Q: The target is an L,D-TPase catalytic domain-containing protein from Spirochaetia: MQDSVDFPVGQNNRLLTENREAYDRRDLKALAKALLSETQLYGIVIWKSRHKLAVFDQRGVELLSFDAGIGGDSEGGQKPKQYEYDGRTPEGIYRIFRFYTLDALKESESYKELAKLNGFYLTAKLGYSLYGKPGKDAGKNVFGPRFYGIDYPAASDIWRYRQALKAGDVPEDKKRKLPMRIGSGIAIHGTNDPASVGKTFGSGCIRLLNEDIIKLDPFMNPGMPVIIFP

The starting nanobody, numbered sequentially, is: QVQLVESGGGLVQAGGSLRLSCAASGSILDILLMGWYRQAPGKQRELVATISSGGSTLYADSVKGRFTISRDNAKNTVYLQMNSLKPEDTAVYYCRHSIFLRGRWTSYWGQGTQVTVSS

Structure prediction before any mutation:
């Protein structure tokens, strides 16, 4: 079958496979030892079932903890993301590869990209949504003041997606007449809907209150591990 | 690529002051965060202070009120003014610049400068 998989950012990320036993035990101390270093001092842990996101250090100690919104699918967010538009938040070990912030100079690329993303939802105004559906306007500043992109899909996600394709478990994309793609564009970001934080709601990204996400700045570093537990 | 040049370390008596600086080579518009970190012998590297391109600062609790971070965007330089120094401030101090350029987010680290605070 010739089905184009989008060029996946995390296709060489084998961190879950390499750390499977510690991940399955929820052993944050062992994971911190494996994932952190002198130039990667902190990680993010997300507990989907608890609706919590925390920063952890090299000892595996959670330093800061915040309520988090996760993706809401018809099954209540219990399954890991498997394909585009399934509404699910991934599970596994990822790395942060992108950082956009409004706390940057307005001429900077990071500021412009986030302003564009937030402004795009603004221009999807009366009668239109981000996804082109009339009457479903997401409002302005949907991503809030910070956007941290993670490298979903990782190698383990790609393997699971291929198994689902073989089994016929990936629904058809009606426009393309092909199975739905694996998806991308998963991030930790702020929100214009604080009531959705701490709940299973939305399209699969991880949402924090705007006042909470800005507190992550001093810990953030390219390649920072993000551990997502069920 | 980007190189960071640190200066200002040295030996100082307790209660004294030092000013560290760290300059990035070239004209780089999109330095999102600049920061100082330190590593004492036998310990893990720890955050000391950060400053965003918009000027927002955060400090480790152990240095609040004694250390001040600032940046000069025109020179791509970050400074750490260290006052009321204590022997426990003895460490190698590293600067970090977090840079976003052409869709790529990268951190650069300095080689470190020794700060020694004697009793």
């Amino acid at each position: 079958m010739q089905d184009s998989v989008d060029f996946p950012v995390g296709q060489n990320n084998r961190l879950l496979t390499e750390n499977r036993e510690a991940y399955d035990r929820r052993d944050l101390k062992a994971l911190a030892k494996a994932l952190l270093s002198e130039t990667q001092l902190y990680g993010i842990v997300i507990w989907k079932s608890r609706h919590k996101l925390a920063v952890f250090d090299q000892r595996g100690v959670e330093l800061l903890s915040f309520d988090a919104g996760i993706g809401g699918d018809s099954e209540g967010g219990q399954k890991p993301k498997q394909y585009e538009y399934d509404g699910r938040t991934p599970e596994g070990i990822y790395r942060i590869f992108r950082f956009y912030t409004l706390d940057a100079l307005k001429e900077s690329e990071s500021y412009k990209e986030l302003a564009k993303l937030n402004g795009f939802y603004l221009t999807a105004k009366l009668g239109y949504s981000l996804y082109g559906k009339p009457g479903k306007d997401a409002g302005k500043n949907v991503f809030g003041p910070r956007f941290y992109g993670i490298d979903y899909p990782a190698a383990s996600d790609i393997w699971r997606y291929r198994q689902a394709l073989k089994a016929g478990d990936v629904p058809e994309d009606k426009k393309r007449k092909l199975p739905m793609r694996i998806g991308s564009g998963i991030a930790i970001h702020g929100t214009n809907d604080p009531a959705s934080v701490g709940k299973t709601f939305g399209s699969g990204c991880i949402r924090l209150l705007n006042e909470d996400i800005i507190k992550l700045d001093p810990f953030m570093n390219p390649g920072m591990p993000v551990i997502i537990f069920p | 690529q980007v190189q960071l040049v640190e200066s200002g370390g040295g030996l100082v008596q307790a209660g004294g002051s030092l000013r560290l600086s760290c300059a990035a080579s070239g004209s780089i518009l999109d330095i999102l965060l600049m920061g100082w970190y330190r590593q004492a012998p036998g310990k893990q590297r720890e955050l000391v202070a950060t400053i965003s391109s918009g000027g927002s600062t955060l400090y480790a609790d152990s240095v609040k009120g004694r250390f001040t971070i600032s940046r000069d965007n025109a020179k791509n330089t970050v400074y750490l003014q260290m006052n009321s120094l204590k022997p426990e401030d003895t460490a190698v101090y590293y600067c970090r610049h977090s840079i976003f350029l052409r869709g790529r987010w990268t951190s650069y680290w300095g080689q470190g400068t020794q700060v020694t605070v004697s009793s």

A: All structures and outcomes here come from a structural model, so they are plausible predictions rather than measurements.

Q: Trial 1 is D30K/R102K/W105M. In the binder's CDR1, D30 touches target S108 and hydrogen-bonds to E109's backbone. In CDR3, R102 grazes E109, while W105 lies against target I96, R98, F99 and M220 through P222. What happens?

A: The variant ranks far worse, with no reliable binding arrangement. Losing tryptophan's broad ring is a plausible cause, but the mutations aren't separated.

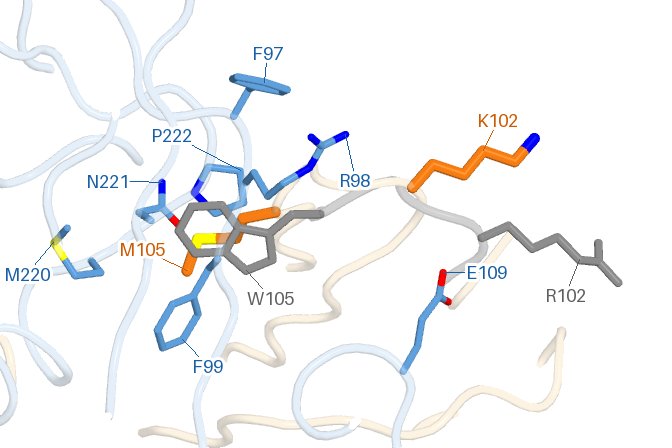
W105M/R102K overlaid on the earlier pose near target F99, E109 and P222, with old side chains gray, new ones orange and target residues blue. In every panel, a dashed line is a polar contact in that particular model; the text follows the consensus of the predictions, so the two can differ.

Q: Trial 2 is R104V, at a CDR3 position with no lasting target contact. How does it fare?

A: It is predicted to bind better and becomes the template. Valine makes no contact either, though binder L29 now meets target L105 and binder G54 forms a backbone hydrogen bond with D103. The effect may be indirect, through loop shape.

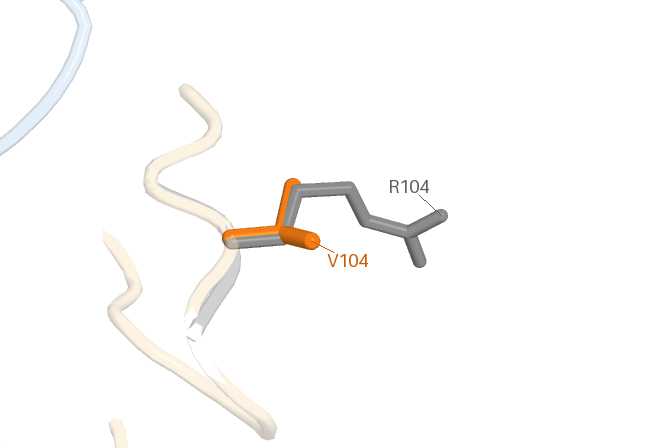
R104V, with no target residue close enough to draw.

Q: Trial 3 is L29I/S53N/R102L. Binder L29 touches target L105 and E107, S53 in CDR2 skims D103 through L105, and R102's backbone bonds to E109. What is the result?

A: Predicted binding is reduced. N53 reaches target A104, but I29 and L102 make no steady contact, and binder G103 loses its bond to E109. Those losses may outweigh the gain, though no single mutation can be blamed.

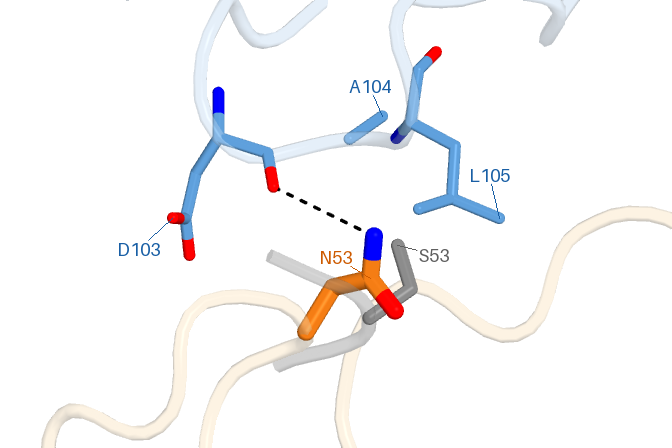
S53N beside target D103, A104 and L105.

Q: Trial 4 is L29T, changing that same leucine against target L105 and E107. What follows?

A: Predicted binding is essentially unchanged, and the template stays. Threonine gives up both contacts, suggesting they contribute little.

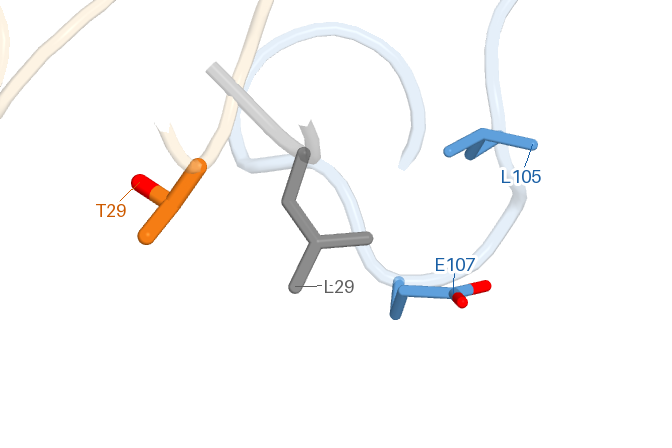
L29T near target L105 and E107.

Q: Trial 5 is V104S, where the valine has no stable contact. Does it matter?

A: It ranks worse. Serine also stays off the target, and the contacts gained with R104V disappear. Since valine outranks both arginine and serine, its branched, strand-favoring side chain may steady CDR3.

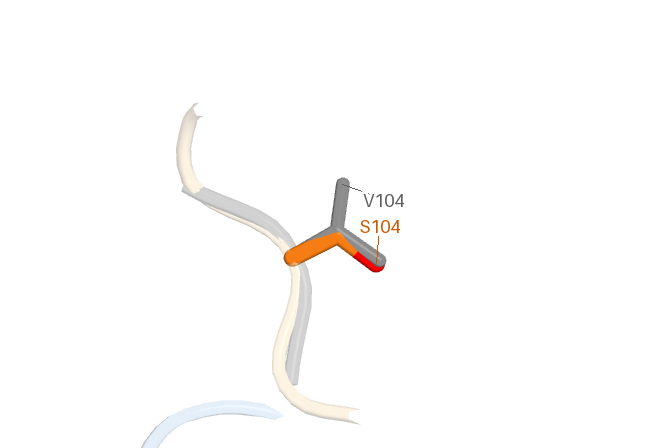
V104S, with no target residue within drawing range.

Q: Trial 6 is G103V. This CDR3 glycine's backbone hydrogen-bonds to target E109. What is the prediction?

A: It is predicted to be harmful. That bond goes, as does one from binder R96 to target M220. Branching close to the backbone may be awkward at this point in the loop.

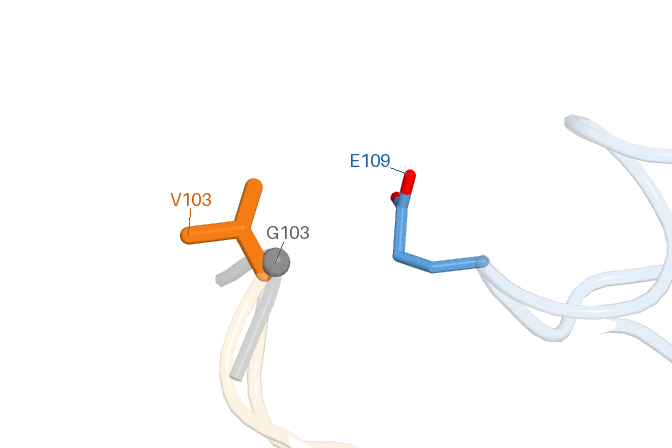
G103V near target E109.

Q: Trial 7 is W105I. The tryptophan spans target I96 through F99 and M220 through P222. How does isoleucine compare?

A: It is predicted to bind far worse, and no dependable complex emerges. Like methionine, isoleucine is hydrophobic but probably too small to bridge both target segments. This time the loss can be assigned to replacing tryptophan alone.

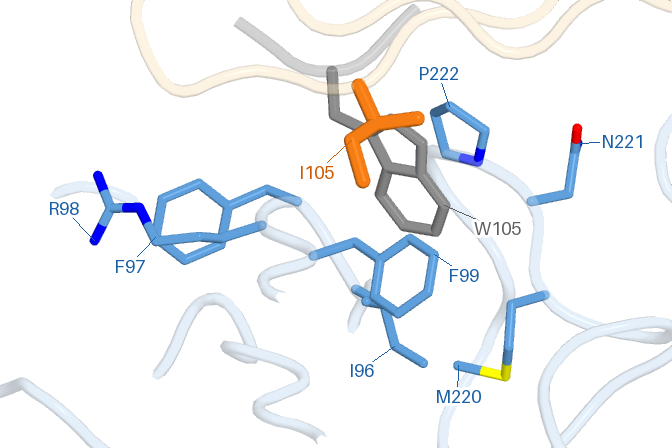
W105I overlaid on the earlier pose, among target I96 through F99 and M220 through P222.

Q: Trial 8 is L33F, where the CDR1 leucine only brushes target D217 and P218. What happens?

A: Predicted binding is reduced. The ring reaches target F99, but binder R102 and G103 lose their backbone bonds to E109. The extra bulk may push CDR3 out of position.

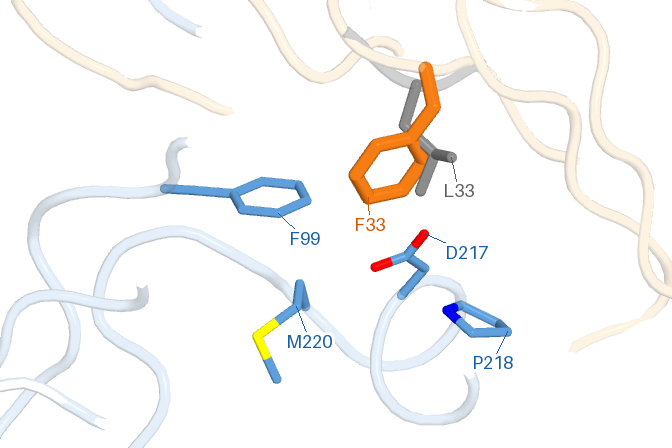
L33F among target F99, D217, P218 and M220.

Q: Trial 9 is S107L. This CDR3 serine hydrogen-bonds to target N221 and rests against P222. And the outcome?

A: It ranks far worse. Leucine touches both residues, but its side chain cannot hydrogen-bond. The spot seems to suit a small polar residue.

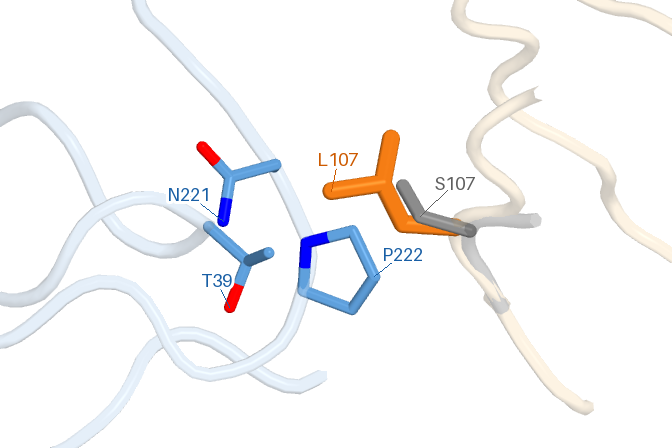
S107L beside target T39, N221 and P222.

Q: Trial 10 is R96S. At the base of CDR3, the arginine bonds to target N221 and M220's backbone. What does serine do?

A: It is predicted to be very harmful. Serine makes no lasting contact, and the binder shifts on the target. Arginine's long reach and hydrogen-bond donors probably anchor it.

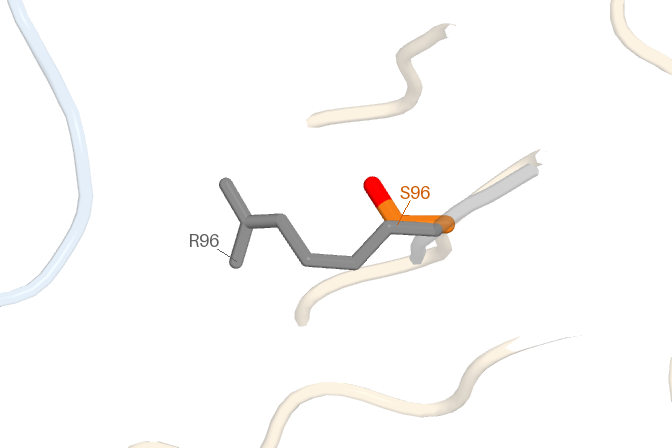
R96S, with the old binder overlaid on the new pose and no target residue near enough to draw.

Q: Trial 11 is L33P, again at the leucine skimming target D217 and P218. How does it rank?

A: It ranks far worse. Proline only grazes D217, while binder L32 loses target S110 and binder S52 loses its bond to D103. Its rigid backbone may distort CDR1.

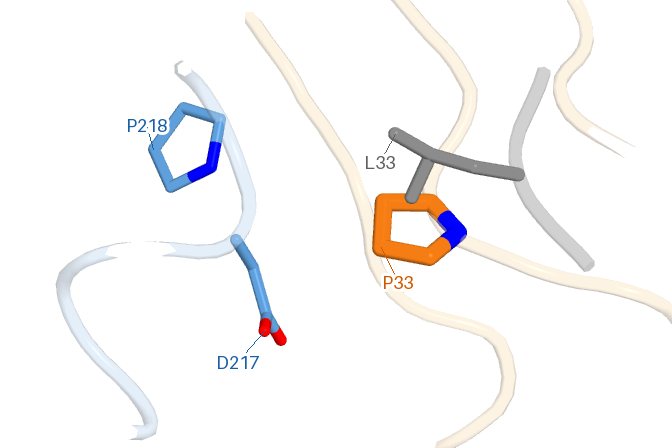
L33P near target D217 and P218.

Q: Trial 12 is F100Q. This CDR3 phenylalanine contacts target Y100, E109 and S110. What changes?

A: Predicted binding is improved, and F100Q joins the template. Glutamine retains only the E109 contact, so the contacts don't explain the gain. A polar side chain may simply be more comfortable beside that acidic residue.

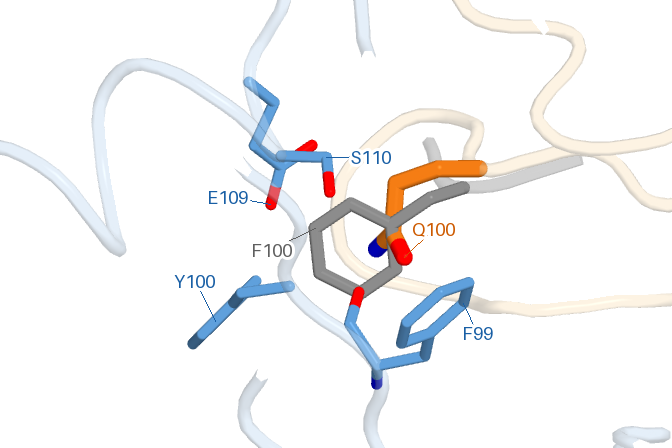
F100Q among target F99, Y100, E109 and S110.

Q: Trial 13 is L32N, where the CDR1 leucine sits against target F99. What is expected?

A: It is predicted to bind much worse. Asparagine still touches F99, but a polar amide is likely a poor substitute for leucine against an aromatic ring.

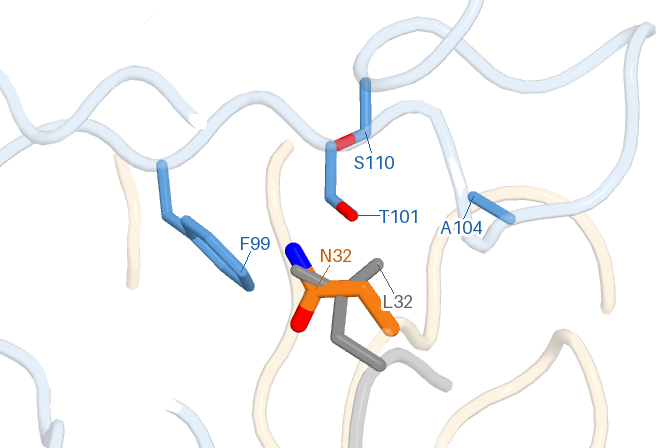
L32N near target F99, T101, A104 and S110.

Q: Trial 14 is L29T/L33N/S53F. In this template, binder L29 brushes target S108, L33 touches P218, and S53 skims D103 through L105. How does the combination do?

A: It ranks better, and all three mutations are carried forward. T29 meets target L105 and E107, N33 hydrogen-bonds to the backbones of D217 and M220, and F53 lies along D103 through L105. L29T alone made little difference earlier, so the amide's bonds and the ring's coverage are likelier contributors, but neither is isolated.

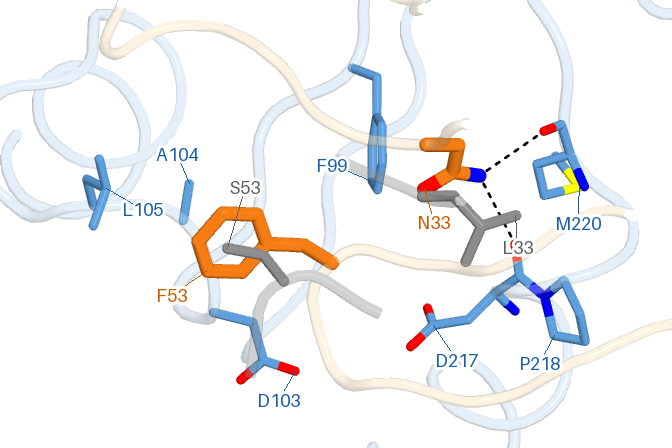
S53F and L33N near target D103 through L105, D217 and M220.

Q: Trial 15 is S98M, at a CDR3 serine touching target P222. What happens?

A: The mutation is predicted to be harmful. Methionine adds a contact with target F99, but binder Q100, which reaches R98 and F99 in this template, loses both. The longer side chain may crowd it out.

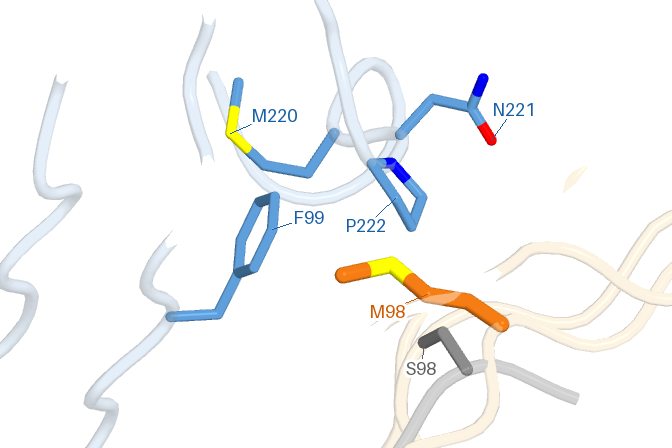
S98M beside target F99 and M220 through P222.

Q: Trial 16 is G103H. The glycine's backbone now bonds to target R98 and E109. What does histidine do?

A: It is predicted to be harmless, with no clear gain, so the template stays. Both bonds survive. Glycine therefore seems dispensable, and valine's earlier trouble may reflect its branching, although the templates differ.

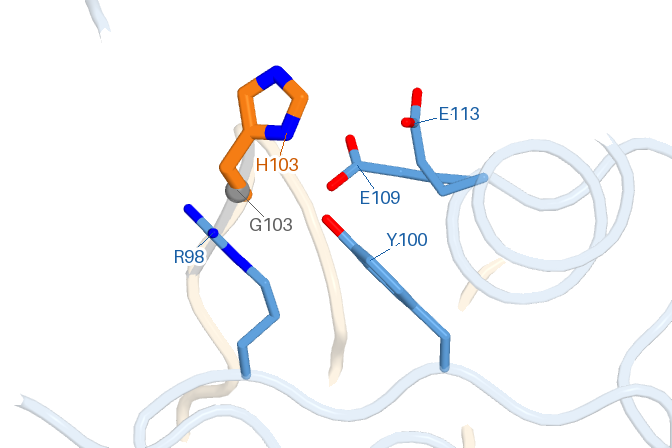
G103H near target R98, Y100, E109 and E113.

Q: Which design is best overall?

A: The one carrying L29T/L33N/S53F/F100Q/R104V ranks far better than the start, with a confidently modelled interface: QVQLVESGGGLVQAGGSLRLSCAASGSITDILNMGWYRQAPGKQRELVATISFGGSTLYADSVKGRFTISRDNAKNTVYLQMNSLKPEDTAVYYCRHSIQLRGVWTSYWGQGTQVTVSS

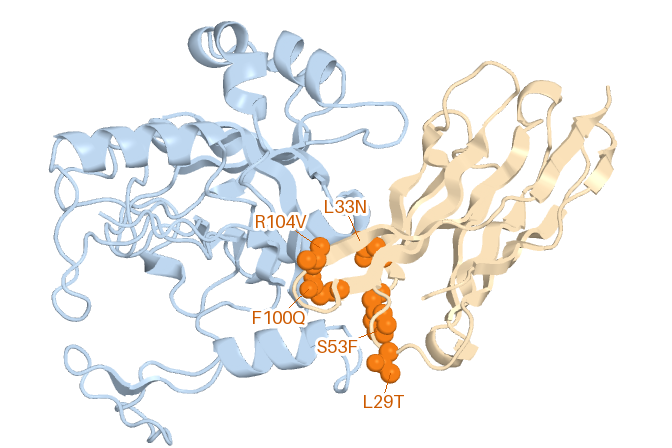
The final complex, with the target pale blue, the binder pale orange and the mutated side chains as orange spheres.

Q: What does this target want from a binder?

A: The predictions favor a broad aromatic at binder position 105, bridging the target's I96 through F99 strand and M220 through P222 loop. They also favor hydrophobic L32 against target F99, and both long R96 and small polar S107 around target N221, although S107's bond is not seen in the final model.

Near target E109, glutamine is preferred to phenylalanine at binder position 100, and the backbone bond from position 103 appears worth preserving. Valine is favored at 104 despite making no contact. N33 and F53 are supported only as part of a combination, while position 29 looks fairly tolerant.

The predictions argue against shrinking binder W105 or R96, placing asparagine at 32, phenylalanine or proline at 33, or valine at 103, and swapping the serines at 98 and 107 for larger hydrophobic residues.